# Tuning a minibinder against the UPF0235 protein ENF58_00035

The target is UPF0235 protein ENF58_00035 from Candidatus Altarchaeota.

Target sequence: MLECIREGKKGVLVDIRVIPNSKKEGLGYDKFGKRLKLRISSPATDGRANKQLIRIFSDLFGNCEIILGKFSRKKTILVRNWDIEHISRILGDRLDLGDDLDDIY

Starting binder: SKYDFYRDVIGSNLKFLEFIGVSEEEINKLKEKFKGLSDEQAKDLAFELDEIVEQNDGKSYEEIRDALFNKMKEVYKRLQ

Backbone model:
């Protein structure tokens, strides 16, 4: 079970770290920060990363929204309509565990 | 407008508080009060809330909830 996920009454929270300006977009896991790691090609700007993040996760989960960290690369999203097992399975199919090496160095 | 972003930050943090257990009654009370914020007041509150989230990085959701809720209650009292 990924430590970046917390189930609640009406949805699931997912903790995310955004890595902007990446030449390779992808989804990984930051084991030190316990956050889903999202690599995007966009620069880190006010709303640009947020729009891209929401587009990516809406394609995976449907309706979701950022509830913490709209100014920050460390964000939390709320995903409605899925339980923690469904989200964990979807993320497990998509994760690139090699991303952990970039965070160490 | 750019101030829509700041009001959106406040609204999002209120949703977080409710998700982590702050009562709907308390949330609605804060929402109603914060509807009356000027653009500058909304900007200032959004930055204060973001700073709290950043300063509490790595803490539990309950600790972040308490810090955010305390700040919102402080601002609520100041607006009366």
């Amino acid at each position: 079970m990924l430590e970046c996920i917390r189930e609640g009454k009406k949805g699931v929270l997912v903790d995310i770290r955004v890595i902007p300006n990446s030449k390779k977009e992808g989804l990984g896991y930051d084991k030190f920060g316990k956050r889903l790691k999202l690599r995007i090609s966009s620069p880190a700007t006010d709303g640009r990363a947020n729009k891209q993040l929401i587009r990516i996760f809406s394609d995976l989960f449907g309706n979701c929204e950022i509830i913490l960290g709209k100014f920050s690369r460390k964000k939390t999203i709320l995903v409605r309509n899925w339980d923690i097992e469904h989200i964990s399975r979807i993320l497990g199919d998509r994760l690139d565990l090699g991303d952990d090496l970039d965070d160490i160095y | 407008s750019k101030y829509d972003f700041y009001r959106d930050v406040i609204g999002s943090n209120l949703k977080f508080l409710e998700f982590i257990g702050v009562s709907e009654e308390e949330i609605n009370k804060l929402k109603e009060k914060f509807k009356g914020l000027s653009d500058e007041q909304a900007k200032d509150l959004a930055f204060e809330l973001d700073e709290i989230v950043e300063q509490n990085d790595g803490k539990s959701y309950e600790e972040i909830r308490d810090a955010l809720f305390n700040k919102m209650k402080e601002v609520y009292k100041r607006l009366q």

Every structure and every effect on binding reported here comes from computation, not experiment.

## 1. F5D and F16V

In the binder's first helix, Phe5 packs against target Lys70 and Phe71, and Phe16 against target Ile67 and Leu68. What is the predicted effect of F5D with F16V on binding?

Strongly negative. No reliable bound structure emerges. Removing both rings probably strips away too much nonpolar contact, though their shares cannot be separated. The starting binder remains the parent, the design to beat until a variant outranks it.

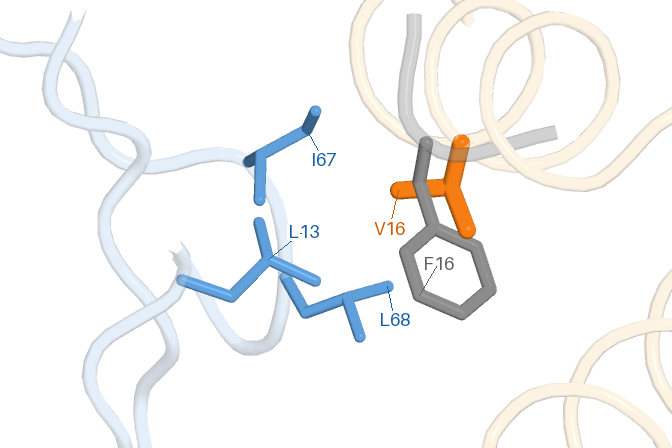
F16V beside target Leu13, Ile67 and Leu68, with the old side chain gray, the new one orange and target residues blue. Each close-up shows one of several predicted models, with close polar atoms joined by dashes; some don't hold up in repeat predictions, and the text doesn't count them.

## 2. S12G and D50Q

Binder Ser12, in helix 1, hydrogen-bonds to target Lys70 and the Ile66 backbone and lies against Ile67. Binder Asp50, in helix 3, touches target Phe71. Is the S12G/D50Q variant expected to bind worse?

No, better, and it becomes the parent. Gly12 only grazes Ile67, while Gln50 still meets Phe71. The contacts do not explain the gain, and neither mutation can claim it alone.

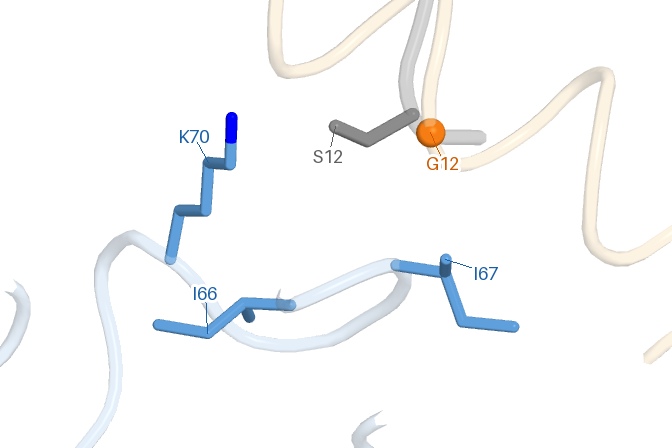
S12G near target Ile66, Ile67 and Lys70.

## 3. Y6D

Binder Tyr6, in helix 1, rests on target Phe71. Where should Y6D rank against the parent in predicted binding?

Below it. Asp6 makes no lasting contact, and binder Ala46 and Phe47 also lose Phe71. Binder Asp8 gains packing on target Lys70 as Phe5 loses it. The tyrosine likely helps hold together a nonpolar cradle for Phe71.

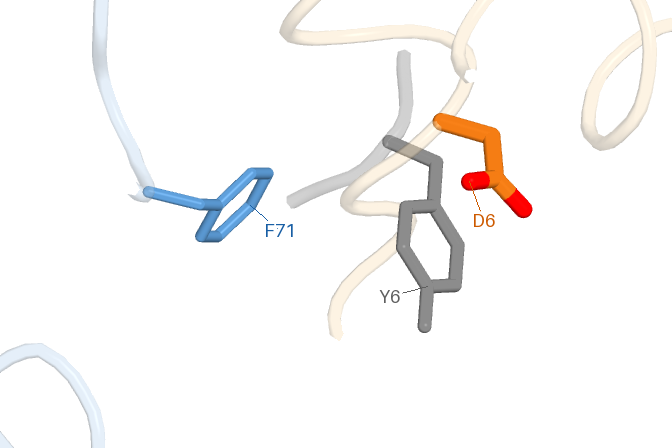
Y6D near target Phe71.

## 4. Y6W and E62T

Tyr6 contacts target Phe71, while binder Glu62, in helix 4, forms a salt bridge with target Arg6. Is Y6W with E62T predicted to be better, worse or a tie?

Much worse. The complex cannot be modelled with confidence. Tryptophan may crowd the cradle, and threonine lacks the charge to pair with arginine; either could be responsible.

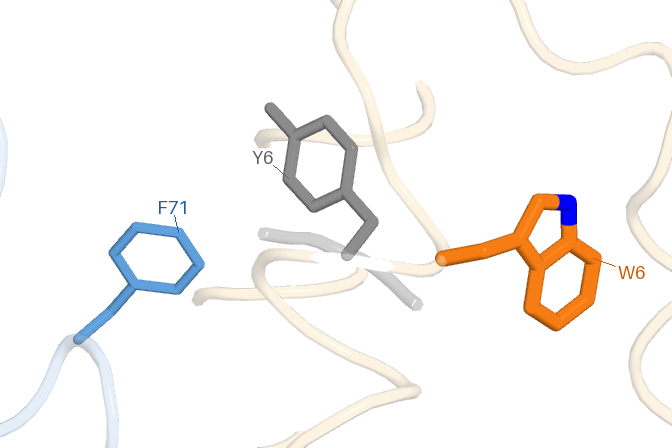
Y6W near target Phe71.

## 5. D8E and F19G

In helix 1, binder Asp8 brushes target Lys70, and Phe19 covers target Gly8, Gly11, Val12, Leu13 and Leu78. How do D8E and F19G affect computed binding?

Very unfavorably, leaving no dependable binding geometry. F19G is the likelier cause, since glycine uncovers a broad patch and tends to destabilize helices, but it is not tested alone.

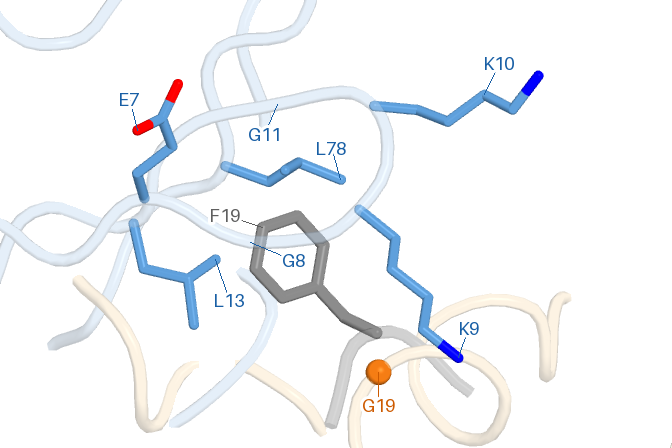
F19G overlaid on the parent's pose, near target Gly8, Gly11, Leu13 and Leu78.

## 6. E62W

Binder Glu62 pairs with target Arg6. Does the prediction have E62W binding worse?

Yes, worse. Trp62 finds no steady partner on the target. Tryptophan can stack against arginine, but here it apparently offers nothing to replace the salt bridge.

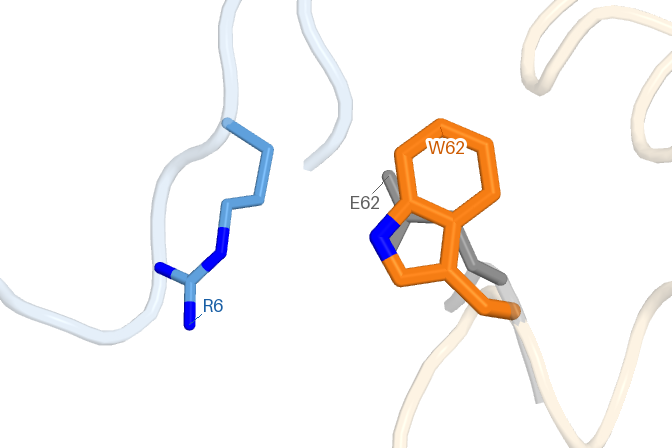
E62W near target Arg6.

## 7. F16L and F47K

In this parent, binder Phe16 touches target Leu13, Ile67 and Leu68, and Phe47, in helix 3, touches target Phe71. How does F16L/F47K rank in modelled binding?

Far below the parent, with no trustworthy docked structure. Leucine may underfill the space left by Phe16, while lysine brings a charge into the nonpolar surroundings of Phe71. Both could contribute.

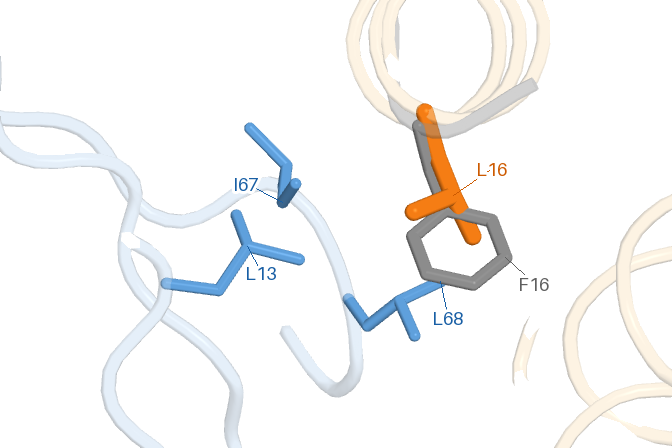
F16L near target Leu13, Ile67 and Leu68.

## 8. F5W

Binder Phe5 lies against target Lys70 and Phe71. Is the forecast for F5W better, worse or a tie?

Worse. Trp5 keeps Phe71 and reaches target Asp46 but leaves Lys70, which binder Asp8 now packs against. Binder Ala46 and Phe47 lose Phe71, suggesting that the larger ring disturbs the packing around it.

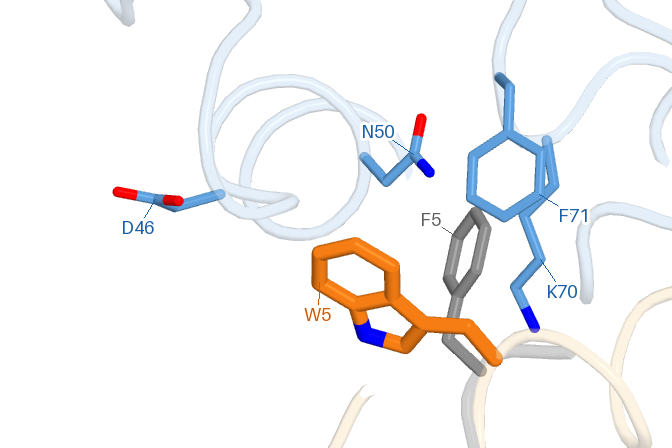
F5W near target Asp46, Asn50, Lys70 and Phe71.

## 9. F5D and F16E

Binder Phe5 contacts target Lys70 and Phe71, and Phe16 covers target Leu13, Ile67 and Leu68. What effect are F5D and F16E expected to have on binding?

A large negative one, and no convincing complex forms in the model. Carboxylates are costly to remove from water, so these largely nonpolar sites probably suit them poorly.

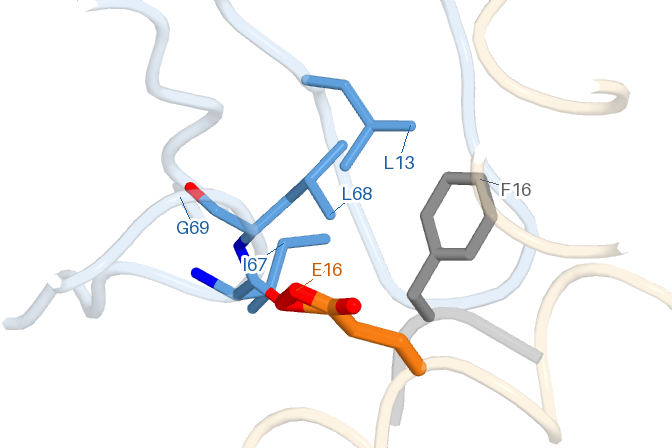
F16E near target Leu13, Ile67, Leu68 and Gly69.

## 10. D8E and Y61E

Binder Asp8 only skims target Lys70. Binder Tyr61, in helix 4, packs against target Arg6, Leu13 and Asp15 and hydrogen-bonds to Asp15. Is D8E/Y61E predicted to bind worse?

Yes, far worse. Glu8 forms a salt bridge with Lys70 and Glu61 another with Arg6, but position 61 loses Leu13 and Asp15. The new charge pairs seem a poor exchange for the tyrosine, and Glu61 may also repel Asp15.

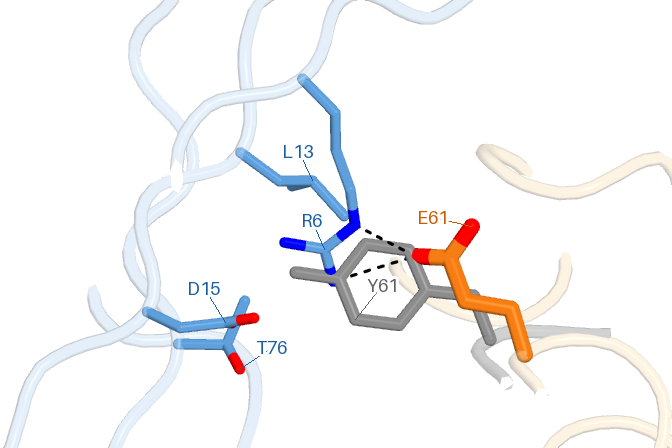
Y61E near target Arg6, Leu13, Asp15 and Thr76.

## 11. V9K and E62N

Binder Val9, in helix 1, sits against target Lys70 and Phe71, and Glu62 pairs with target Arg6. Where does predicted binding place V9K/E62N relative to the parent?

Far below. Lys9 retains only Phe71 and Asn62 has no stable contact, although binder Asn13 gains a hydrogen bond to the target's Ile67 backbone. The missing salt bridge probably matters, as with E62W, and a positive charge near Lys70 may add to the cost.

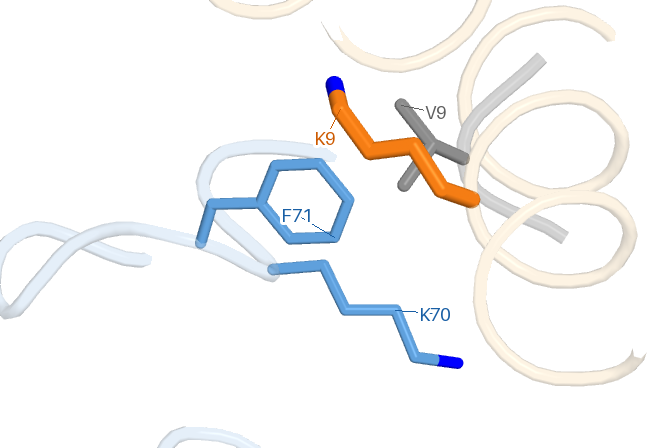
V9K near target Lys70 and Phe71.

## 12. I20E

Binder Ile20, in helix 1, makes only glancing contact with target Arg6 and Leu13. Does I20E compute as better, worse or a tie?

Far worse. Glu20 likewise just grazes the target, at Gly8, Lys9 and Leu13, so direct contacts explain little. A charge may be unwelcome beside Leu13, or isoleucine may support the binder's own packing.

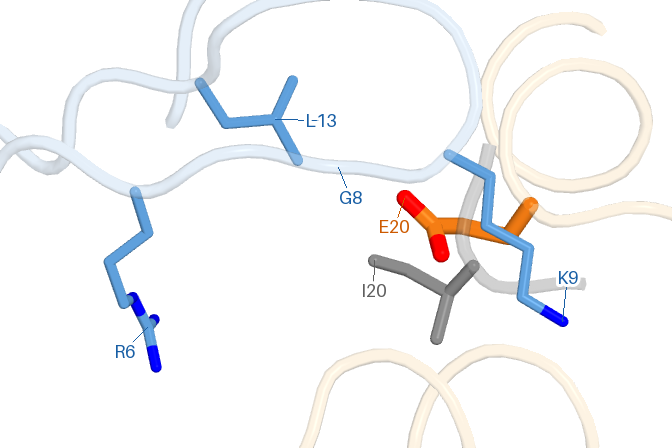
I20E near target Arg6, Gly8, Lys9 and Leu13.

## 13. V9T

Binder Val9 touches target Lys70 and Phe71. What is the modelled effect of V9T on binding?

Positive, making this variant the parent. Thr9 stays on Phe71, and binder Asn13 gains a hydrogen bond to the target's Ile67 backbone. That bond also appears in V9K/E62N, so it is no guarantee of improvement. Threonine may suit this spot by keeping valine's compact, branched shape while adding polarity without charge.

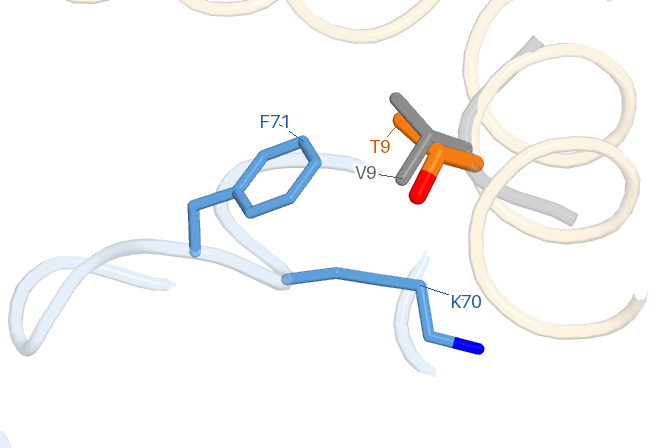
V9T near target Lys70 and Phe71.

## 14. E18D and Q50E

Binder Glu18, in helix 1, forms a salt bridge with target Lys10, and Gln50 touches target Phe71. Should E18D/Q50E be expected to bind worse?

No, better, and both mutations pass into the new parent. Asp18 keeps the salt bridge and adds packing on Lys10. Glu50 lies against target Gly69, Lys70 and Phe71 and hydrogen-bonds to their backbone, while binder Ala46 loses Phe71. A carboxylate is well suited to a loop's backbone NH groups, which plausibly helps, though E18D may share the credit.

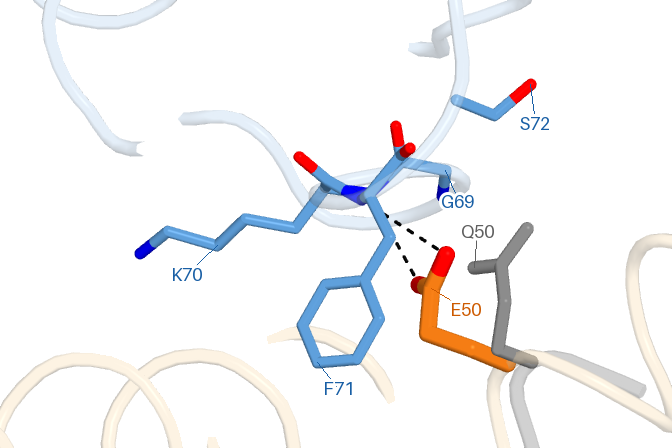
Q50E near target Gly69, Lys70, Phe71 and Ser72.

## 15. F5M

Binder Phe5 still packs against target Lys70 and Phe71. How should F5M rank in predicted binding?

About level with the parent, which is kept. Met5 holds both contacts, although binder Asp8 loses its salt bridge to Lys70 and Thr9 slips off Phe71. A flexible nonpolar chain apparently fits where bulky tryptophan does less well.

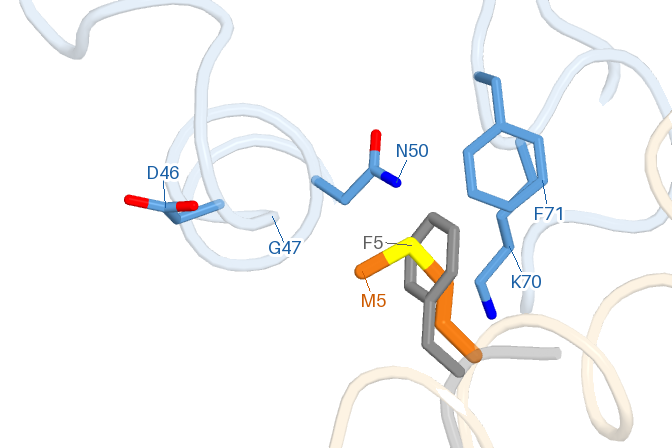
F5M near target Asp46, Lys70 and Phe71.

## 16. F16W and L68Y

Binder Phe16 covers target Leu13, Ile67 and Leu68. The binder's own Leu68, in helix 4, scarcely reaches the target's Leu68. Is F16W/L68Y better, worse or a tie in the prediction?

Much worse. Tyr68 packs on target Leu68, and binder Glu54 gains a hydrogen bond to target Ser72. However, Trp16 and binder Tyr61 both lose Leu13, and the binder's Asp8 salt bridge and Asn13 bond to the Ile67 backbone disappear. The added bulk probably shifts the helices on the target.

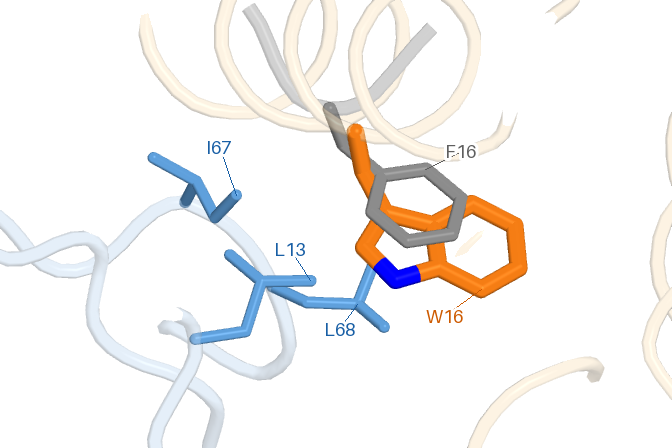
F16W with L68Y, shown at binder position 16 near target Leu13, Ile67 and Leu68.

## 17. Y6E and Y61H

Binder Tyr6 rests on target Phe71, while Tyr61 spans target Arg6, Leu13 and Asp15. What do Y6E and Y61H do to predicted binding?

They weaken it. Glu6 has no lasting contact, and binder Thr9 and Phe47 lose Phe71. His61 hydrogen-bonds to Arg6 and Asp15 but misses Leu13. Binder Phe19 and Ile20 gain packing on Arg6, seemingly too little to offset the losses. The resemblance to Y6D suggests that position 6 bears part of the cost.

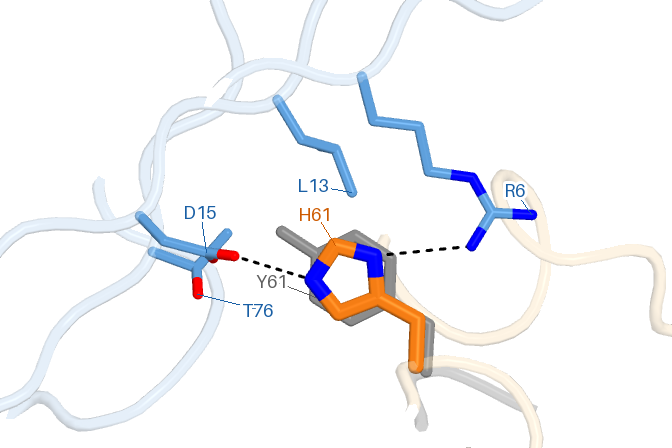
Y61H near target Arg6, Leu13, Asp15 and Thr76.

## 18. F16W and L68A

Binder Phe16 meets target Leu13, Ile67 and Leu68, and binder Leu68 lies at the fringe of the interface. Is F16W/L68A modelled as binding worse?

Yes, much worse. Ala68 makes no steady contact and Trp16 again misses Leu13. Binder Asn13 trades its hydrogen bonds with target Ile67 for packing on target Leu68, and the Asp8 salt bridge breaks. Similar losses with a large or a small residue at 68 point toward tryptophan, though both variants also remove a leucine that may brace the binder.

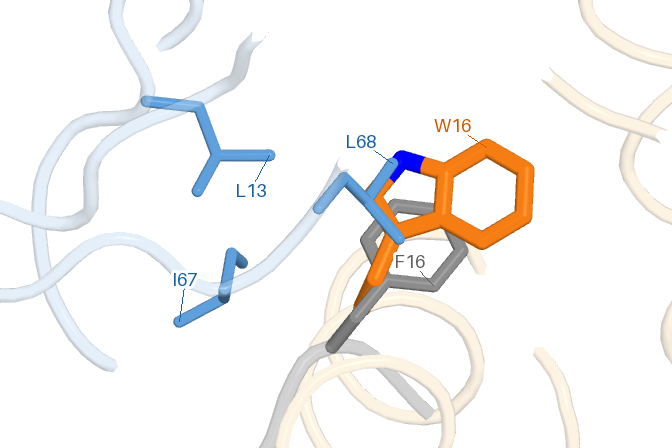
F16W with L68A, shown at binder position 16 near target Leu13, Ile67 and Leu68.

## 19. E50M

Binder Glu50 hydrogen-bonds to the backbone of target Gly69, Lys70 and Phe71. Where does E50M stand against the parent in computed binding?

Far below it. Met50 touches only Phe71, binder Phe47 loses that ring, and Asp8 loses its salt bridge to Lys70. Methionine cannot reproduce the carboxylate's hydrogen bonds, so this single mutation supports Glu50 as an anchor.

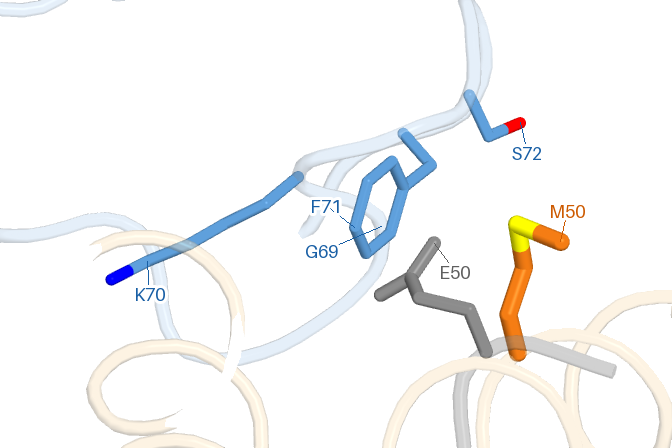
E50M near target Gly69, Lys70, Phe71 and Ser72.

## What the predictions favor

The best design is variant 14, carrying V9T, S12G, E18D and D50E (by way of glutamine). Its interface is modelled with confidence, and it is predicted to bind far better than the starting binder.

Final binder: SKYDFYRDTIGGNLKFLDFIGVSEEEINKLKEKFKGLSDEQAKDLAFELEEIVEQNDGKSYEEIRDALFNKMKEVYKRLQ

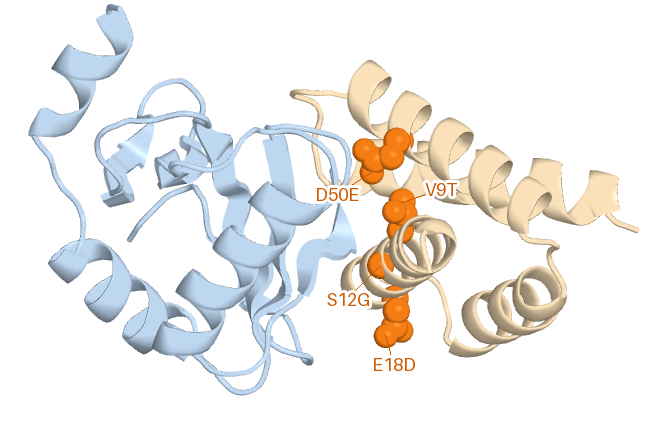
The final complex, with the target pale blue, the binder pale orange and side chains that differ from the start as orange spheres.

The predictions favor a close-fitting nonpolar cradle for target Phe71, built from binder Phe5 (or methionine), Tyr6 and Phe47, with compact Thr9 alongside and Glu50 bonding to the loop's backbone. Across the target's strands they favor binder Phe16 on Leu13, Ile67 and Leu68, Phe19 over the patch from Gly8 to Leu13 and Leu78, and Tyr61 joining Arg6, Leu13 and Asp15. Support for Phe16, Phe19, Phe47 and Tyr61 comes from paired mutations and is less direct.

Polar contacts complete the modelled interface. Binder Asn13 bonds to the Ile67 backbone, and acidic residues meet the target's basic ones: Glu62 with Arg6, Asp18 with Lys10, Asp8 with Lys70 and Asp57 with Lys74.

The predictions argue against charges in place of the interface aromatics or Ile20, tryptophan at 5 and probably 16, and giving up glutamate at 50 or 62. Extra bulk or a new salt bridge appears to be a poor trade when it costs well-fitted packing.